The starting design is an 81-residue minibinder of three helices, set against a bacterial tetratricopeptide repeat protein. Every effect on binding described here, like every structure, comes from computation rather than experiment.

Target sequence: MTRIGQTRMLLHGGDREEARNRFGELWQRLAVDGAPLHRCTLAHYMADAQDDPYDELAWDLRALTAAEGSEGRGDAALRALYPSLHLNLAADYVKLRRPDAARVHLDRARAASHALHDDGYGNGVRAAIARLTERLGTQ

Starting binder sequence: SVDEIEAANNRRIAGLIARVRELMAEGDTPENRRKIAEIEREILKAMKVQLKQRRDRGELDVKLLTAIKAMAVHFERLEQQ

In silico complex, binder last:
């Protein structure tokens, strides 16, 4: 049994389709020559533009891969992204009705959140962790 | 409309990213690095405007928060030269 299939809108020129085209072109170039943080950023914009939750998941996985693929002096800097990278995946798995996979990534986001500060990023991530925890419940 | 606001944000950000890529292709010179840094600051500002607009609509947006954090971390690394 296939999931609900993707449908392309009959009306072309929608904001999301235009965003996908523009970000997709940039991705093709940045995947070869771009810095890992730029690739992570662009992959998240690409995921945000997807209508199909499987495509959204695939792009969010590319974002995590870009962050993990960086070596060397960027370790602490890239680790700052881990709470939200895993939280994005957890949210994607909820959309796909995969709660066990969602809980794995939520646990990873929570474990990585120990270094979060009281700023816009940290507060936003904590709020999202709380909401997704409630959504998944104890089961 | 919300669709028009998001389209304008996405066009601006895509245009700024394309400018960074053009400058990178021209060569790694001190002048191009300065121009790229200026454009990257504009990208970050545009992302923050987009985040505020989504939050004003009651939307929690972890993907955009992640993108903003990645750019902020990038600037912190550049300043530690």
């Amino acid at each position: 049994m296939t999931r609900i299939g993707q449908t392309r809108m009959l009306l072309h020129g929608g904001d999301r389709e235009e965003a996908r085209n523009r970000f997709g072109e940039l991705w093709q170039r940045l995947a070869v020559d771009g810095a890992p943080l730029h690739r992570c950023t662009l992959a998240h914009y690409m995921a945000d533009a997807q209508d199909d939750p499987y495509d959204e998941l695939a792009w969010d996985l590319r974002a995590l891969t870009a962050a993990e693929g960086s070596e060397g002096r960027g370790d602490a800097a890239l680790r700052a992204l881990y709470p939200s990278l895993h939280l994005n995946l957890a949210a994607d798995y909820v959309k796909l009705r995969r709660p066990d996979a969602a809980r794995v990534h939520l646990d990873r986001a929570r474990a990585a959140s120990h270094a979060l500060h009281d700023d816009g990023y940290g507060n936003g991530v904590r709020a999202a962790i709380a909401r997704l925890t409630e959504r998944l419940g104890t089961q | 409309s919300v669709d028009e606001i998001e389209a304008a944000n996405n066009r601006r950000i895509a245009g700024l990213i394309a400018r960074v890529r053009e400058l990178m292709a021209e060569g790694d010179t001190p002048e191009n690095r300065r121009k790229i840094a200026e454009i990257e600051r504009e990208i970050l500002k545009a992302m923050k405007v987009q985040l505020k607009q989504r939050r004003d609509r009651g939307e929690l947006d972890v993907k955009l928060l992640t993108a903003i954090k990645a750019m902020a971390v990038h600037f912190e690394r550049l300043e530690q030269q």

The binder's first helix lies along the target's Ala19, Phe23 and Leu26. Its second makes polar contacts with the target's His38, Tyr45 and Asp48, and its third runs from the target's Asn88 past Ser84 and Leu81 to Leu37. Each variant is built on the best design so far, the incumbent, and compared with it. All mutations are in the binder.

## Arg55→Phe and Leu65→Gln

Arg55, in the second helix, grazes the target's Gly120, while Leu65, in the third, rests on the target's Gly124. What happens with Arg55→Phe and Leu65→Gln together?

The pair is predicted to diminish binding. The variant has no reliable pose, and the effect cannot be assigned to either mutation.

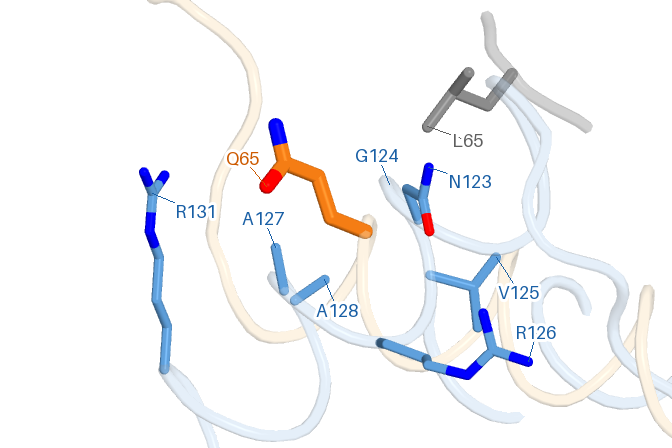
Leu65→Gln near target Gly124, Val125 and Ala128, with the variant overlaid on the earlier pose, the old side chain gray, the new one orange and target residues blue. Here and below, any dashes link polar atoms that lie close in one sampled model; some don't hold up in repeat predictions, and the text doesn't count them.

## Thr66→Ser

Thr66, in the third helix, hydrogen-bonds to the target's Ser84 and packs against its His44 and Leu85. Thr66→Ser keeps the hydroxyl and removes a methyl group. How does the smaller residue fare?

It comes out behind in the prediction. The docking becomes uncertain, so perhaps the methyl helps seat the helix in this particular design.

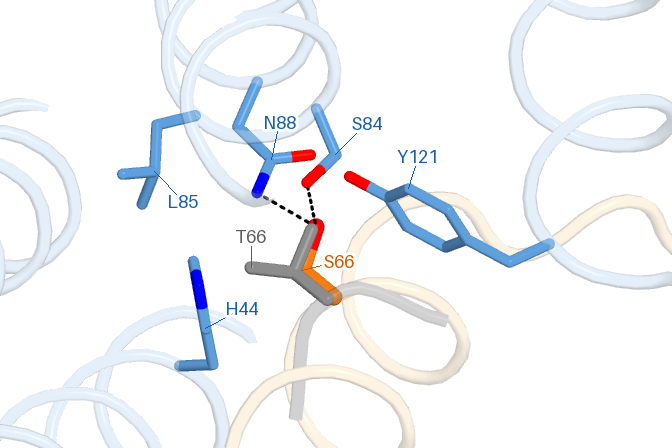
Thr66→Ser among target His44, Ser84, Leu85 and Asn88.

## Lys69→Arg and Ala70→Arg

Further along that helix, Lys69 lies against the target's Leu81 and Tyr121, and Ala70 also touches Leu81. What do Lys69→Arg and Ala70→Arg do here?

The modelled interaction gets weaker, and no dependable pose emerges. Bulky, charged groups may suit this largely nonpolar patch poorly, though either mutation could be responsible.

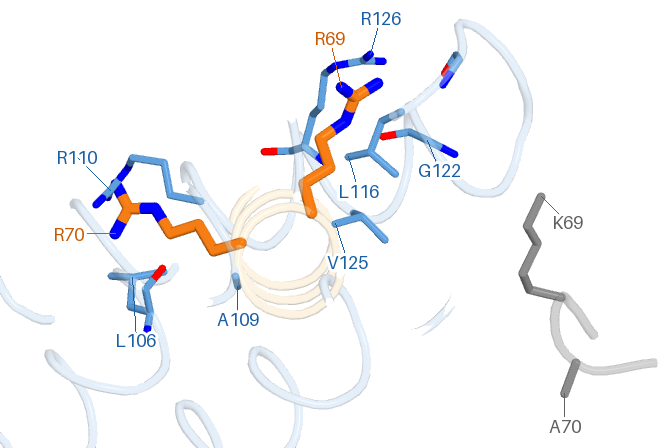
Lys69→Arg and Ala70→Arg, overlaid on the earlier pose, with target Leu106, Arg110, Leu116 and Val125.

## Leu65→Trp

Leu65 meets the target at Gly124, which has no side chain. What does the broad ring introduced by Leu65→Trp make of that surface?

Tryptophan is predicted to diminish binding, and the binder's placement is unclear. With glutamine also part of a losing variant, a medium-sized nonpolar residue may fit best.

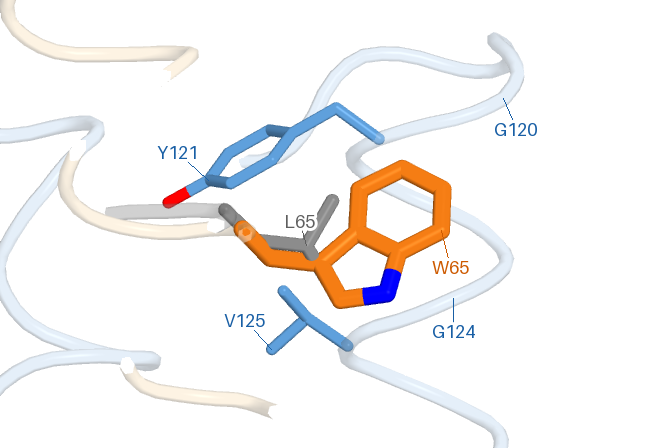
Leu65→Trp beside target Gly120, Tyr121, Gly124 and Val125.

## Arg21→Trp and Met24→Glu

In the first helix, Arg21 touches the target's Leu26 and its similarly charged Arg29, while Met24 brushes the target's Asp33. Which way do Arg21→Trp and Met24→Glu move the prediction?

This variant comes out ahead and becomes the incumbent. Trp21 lies against the target's Arg29, and Glu24 has no consistent partner. Elsewhere, binder Arg11 gains a salt bridge to target Glu18. Replacing charge repulsion with ring packing is a plausible explanation, but the two mutations share the credit.

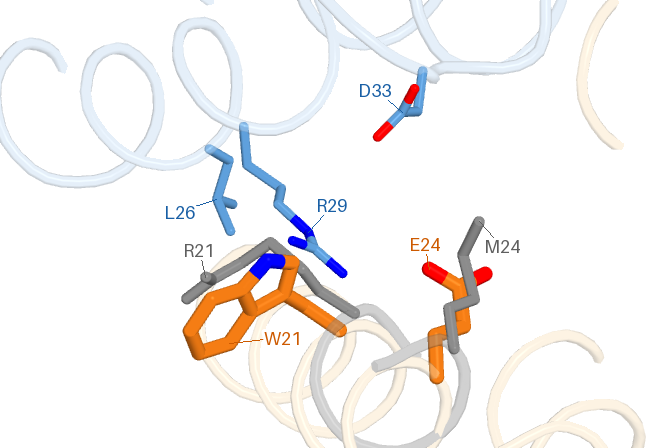
Arg21→Trp and Met24→Glu near target Leu26, Arg29 and Asp33.

## Leu64→Phe

Leu64, in the third helix, only skims the target's Tyr45. How does Leu64→Phe, which puts an aromatic ring there, compare?

The modelled interaction gets much weaker, with no trustworthy pose. The leucine's light contact does not explain so large an effect, although a rigid ring might crowd neighboring side chains.

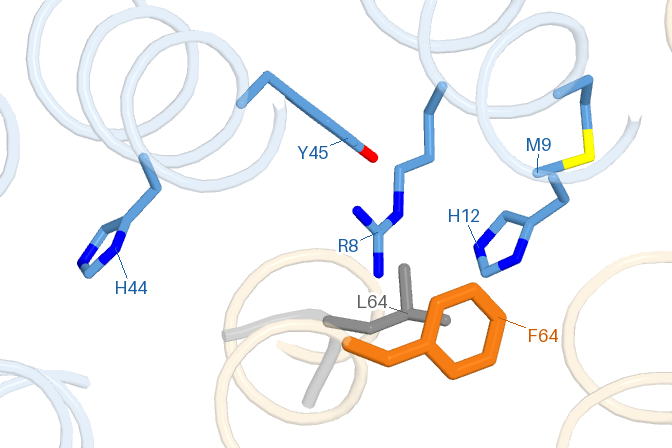
Leu64→Phe with target Met9, His12, His44 and Tyr45.

## Glu24→Lys and His74→Phe

Glu24 has no lasting contact with the target. His74, late in the third helix, packs against the target's Leu37 and His38 and hydrogen-bonds to the latter. What follows from Glu24→Lys and His74→Phe?

The variant falls behind in the prediction. Lys24 finds no partner, and Phe74 keeps the packing but cannot make the hydrogen bond. Binder Trp21 also moves from target Arg29 to His38. The lost bond may matter, but so may the charge reversal.

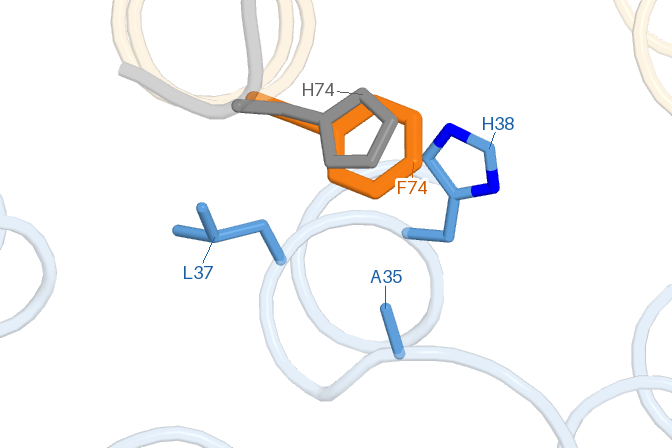
His74→Phe next to target Ala35, Leu37 and His38.

## Thr66→Ser alongside Trp21 and Glu24

In the present incumbent, Thr66 hydrogen-bonds to the target's Ser84 and Asn88 and touches its Leu85. What does Thr66→Ser do in this setting?

Here it is predicted to boost binding, and it is carried forward. Ser66 hydrogen-bonds to the target's His44 and Ser84, while binder Leu64 and Ala67 gain packing on target Tyr45. The smaller residue may let the helix settle closer. Since the same mutation lost earlier, its value seems to depend on the rest of the binder.

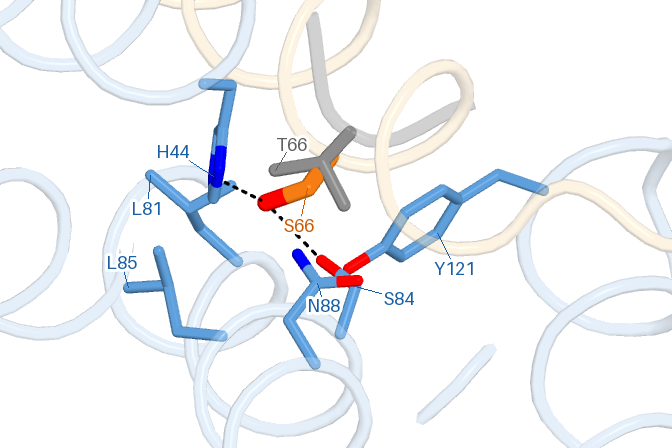
Thr66→Ser with target His44, Leu81, Ser84 and Asn88.

## Lys63→Ser

Lys63, early in the third helix, forms salt bridges with the target's Glu56, Asp60 and Asp92. It also packs against the target's Ala47 and Asp48 and has a backbone hydrogen bond with its Asn88. What is the effect of Lys63→Ser?

Predicted binding is greatly diminished, and the pose is unresolved. Serine cannot reach or neutralize the acidic cluster, and this design apparently has nothing to make up for that.

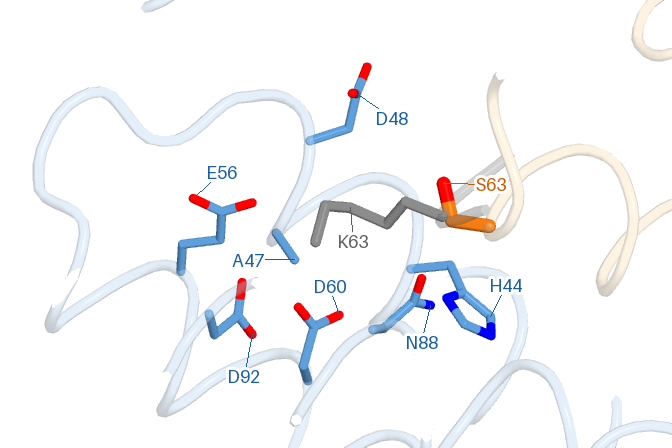
Lys63→Ser with target Asp48, Glu56, Asp60, Asn88 and Asp92.

## Trp21→Arg and Lys69→Gln

Trp21 rests on the target's Arg29, and Lys69 lies across its Ala80, Leu81 and Tyr121. How do Trp21→Arg and Lys69→Gln fare together?

They come out far behind in the prediction, without a credible pose. Position 21 is positively charged again, which could revive the repulsion, and position 69 has a shorter nonpolar stem. Either could contribute.

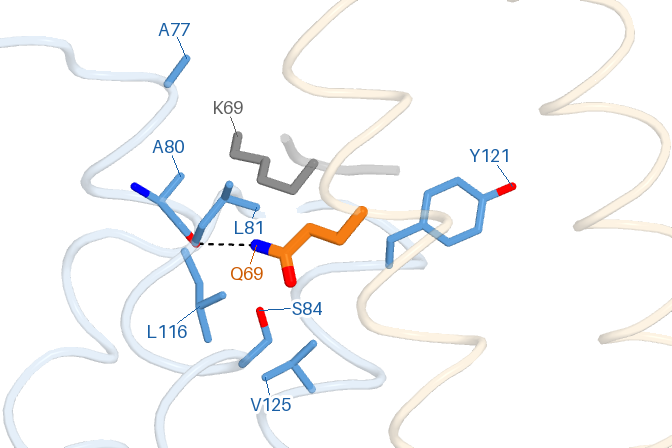
Lys69→Gln among target Ala80, Leu81 and Tyr121.

## Ala14→Leu

Ala14, in the middle of the first helix, sits against the target's Phe23. What does the extra nonpolar bulk of Ala14→Leu bring?

It makes the modelled interaction much weaker. Leu14 touches the target's Arg22 and Phe23, but the binder shifts, and its Lys63 loses packing on target Ala47, Asp48 and Glu56. A larger side chain here probably acts as a wedge, disturbing distant contacts.

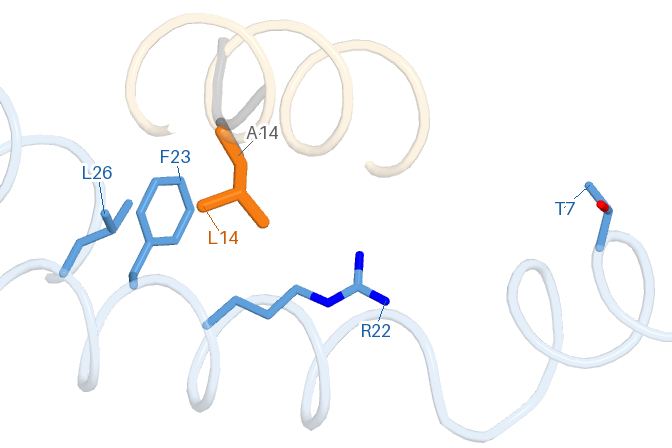
Ala14→Leu facing target Arg22, Phe23 and Leu26.

## Ile13→Met

Next door, Ile13 packs against the target's Tyr45. Ile13→Met offers a longer, more flexible chain that is still nonpolar. How does it compare?

Methionine is predicted to diminish binding sharply, and the model cannot place the binder with confidence. Isoleucine's compact, branched shape may matter against this ring.

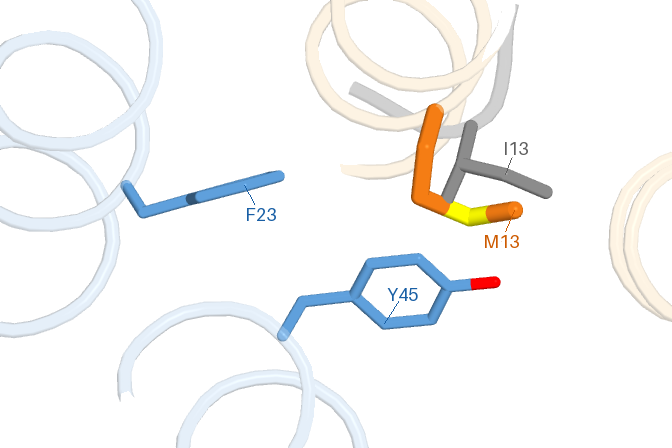
Ile13→Met beside target Phe23 and Tyr45.

## Ile13→Leu

Ile13→Leu keeps the size of the residue touching the target's Tyr45 and moves its branch one carbon outward. What difference does that make?

The variant lands far behind in the prediction, with its docking in doubt. Taken with methionine, this suggests that the site needs isoleucine's particular shape as well as its hydrophobicity.

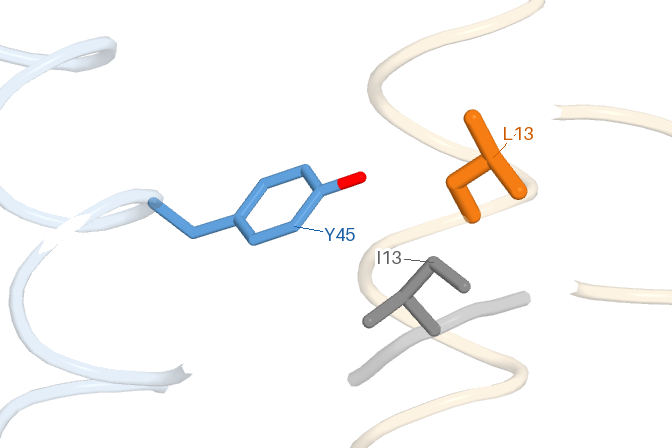
Ile13→Leu next to target Tyr45.

## Leu60→Gln and Lys69→Ile

Leu60, in the loop before the third helix, leans on the target's Ala128 and Arg131. Lys69 spans the target's Ala80, Leu81 and Tyr121. Where do Leu60→Gln and Lys69→Ile leave the design?

The modelled interaction becomes far weaker. Gln60 has no stable contact, and Ile69 retains only target Tyr121. Binder Asp3 and Leu51 gain contacts, but the hydrogen bonds from binder Lys63 to target Asn88 and from binder Ser66 to target His44 disappear. The third helix seems to loosen, through either mutation or both.

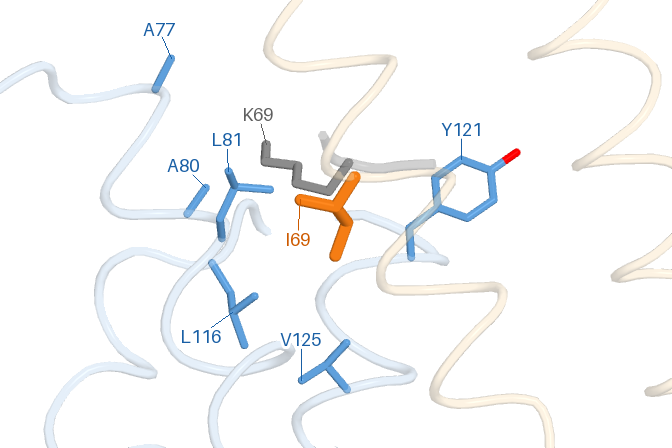
Lys69→Ile near target Ala80, Leu81 and Tyr121.

## Arg11→Phe

In the current incumbent, Arg11 of the first helix holds no persistent contact with the target. What happens when Arg11→Phe swaps its charge for a ring?

The mutation is predicted to diminish binding substantially. Phe11 does pack against the target's Asp15, Glu18 and Ala19, but binder Ser66 loses its hydrogen bond to target His44 and its packing on Ser84. This acidic patch likely favors a positive charge over a nonpolar ring.

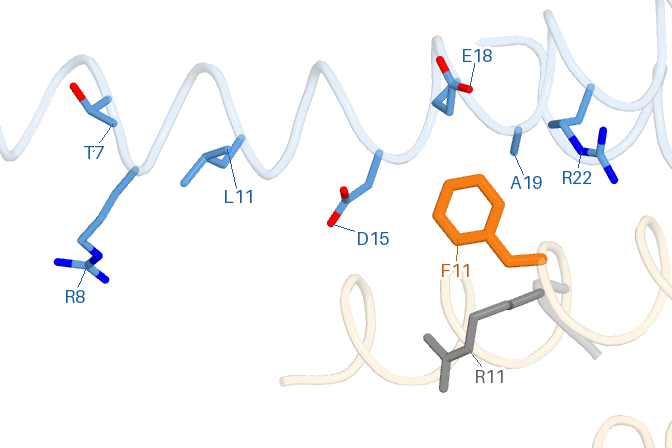
Arg11→Phe with target Asp15, Glu18, Ala19 and Arg22.

## His74→Phe

His74 still touches the target's Leu37 and hydrogen-bonds to its His38. How does His74→Phe fare with no accompanying mutation?

It comes out far behind in the prediction, and no convincing pose remains. Both variants carrying Phe74 lose, which suggests that the ring's polar nitrogens matter here.

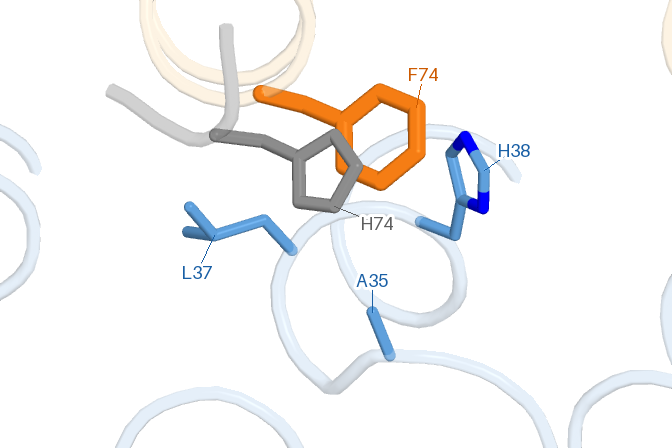
His74→Phe beside target Ala35, Leu37 and His38.

## Lys63→Ser and Ala67→Leu

Lys63 forms salt bridges with the target's Glu56, Asp60 and Asp92. One turn along, Ala67 touches the target's Thr41 and Tyr45, with a backbone hydrogen bond to Thr41. What comes of combining Lys63→Ser with Ala67→Leu?

The modelled interaction gets stronger, and this variant becomes the incumbent. Leu67 packs against the target's Thr41, His44 and Leu81, and Ser63 hydrogen-bonds to its Asn88. The binder shifts so that its Val20 and Glu24 reach target His38 and its Ser66 meets target Tyr121, while its Met47 and Leu60 lose their packing.

Lys63→Ser alone lost heavily on the same incumbent, so Leu67 makes the difference, probably by anchoring a pose that can do without those salt bridges. Whether Leu67 would help with lysine retained is untested.

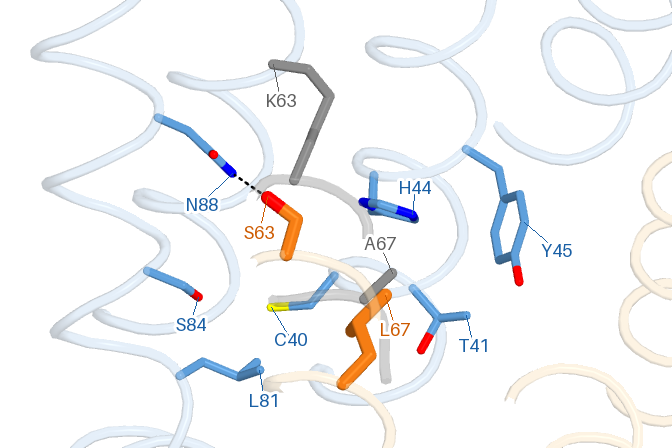
Lys63→Ser and Ala67→Leu with target Thr41, His44, Leu81 and Asn88.

## Ile17→Leu

Ile17, in the first helix, touches the target's Leu26 and Leu42. What does swapping isomers with Ile17→Leu do at this position?

Leucine is predicted to boost binding and is kept. It packs only against the target's Leu42, so the contacts do not explain the gain. Leucine's greater preference for helices may contribute.

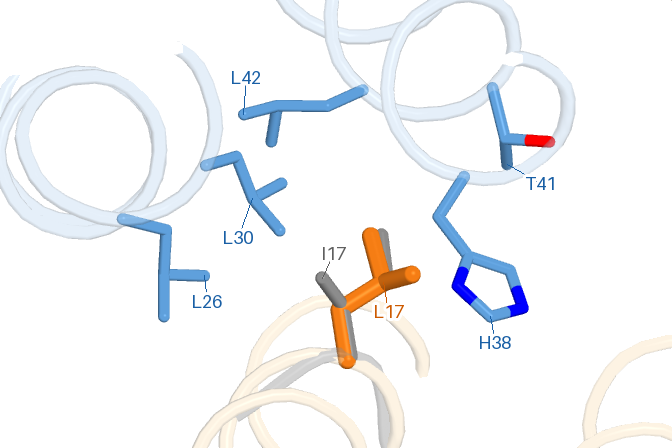
Ile17→Leu among target Leu26, Leu30 and Leu42.

## Glu24→His

Glu24 now hydrogen-bonds to the target's His38. How does Glu24→His, another polar option, compare?

Predicted binding is essentially unchanged, so the incumbent stays. His24 instead touches the target's Asp33 and hydrogen-bonds to its backbone, apparently an even trade.

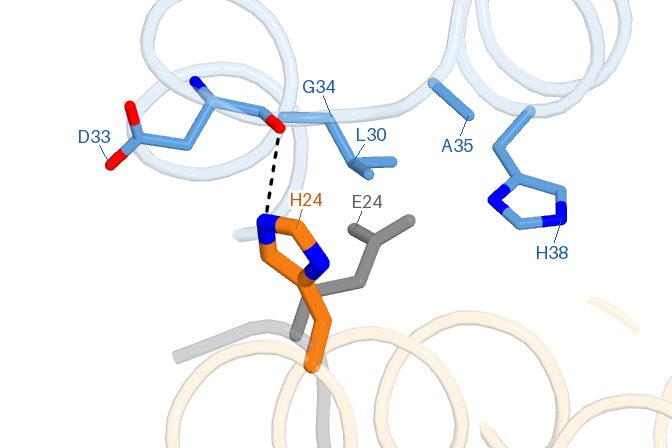
Glu24→His near target Asp33, Gly34 and His38.

## What the predictions favor

The best design carries Ile17→Leu, Arg21→Trp, Met24→Glu, Lys63→Ser, Thr66→Ser and Ala67→Leu. It comes out far ahead of the start in the prediction, with a confidently modelled interface.

Final binder sequence: SVDEIEAANNRRIAGLLARVWELEAEGDTPENRRKIAEIEREILKAMKVQLKQRRDRGELDVSLLSLIKAMAVHFERLEQQ

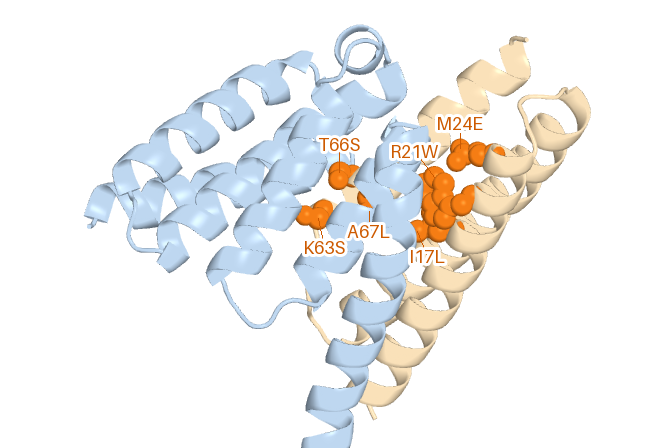
The final complex, with the target pale blue, the binder pale orange and side chains that differ from the start as orange spheres.

On the binder's first helix, the predictions favor isoleucine at 13 and a small residue at 14 against the target's Phe23, and leucine at 17 against its Leu42. Arginine suits position 11, opposite target Glu18. Tryptophan at 21, finally resting on target Leu30, is favored together with a polar residue at 24, where glutamate and histidine do about equally well. The second helix keeps its polar links, from Glu40, Gln50 and Arg54 to the target's His38, Tyr45 and Asp48 respectively.

On the third helix, the predictions favor leucine at 67, packed against the target's Thr41, His44 and Leu81, with serines at 63 and 66 hydrogen-bonding to its Asn88 and Ser84. Both serines depend on context. Binder Leu65 and Lys69 are worth keeping against target Tyr121, as is His74 by target Leu37, although position 69 was only ever changed alongside another.

The predictions argue against extra bulk at binder positions 14, 64 and 65, against reshaping Ile13, against phenylalanine at 11 or 74, and against giving up Lys63's salt bridges without new packing to replace them.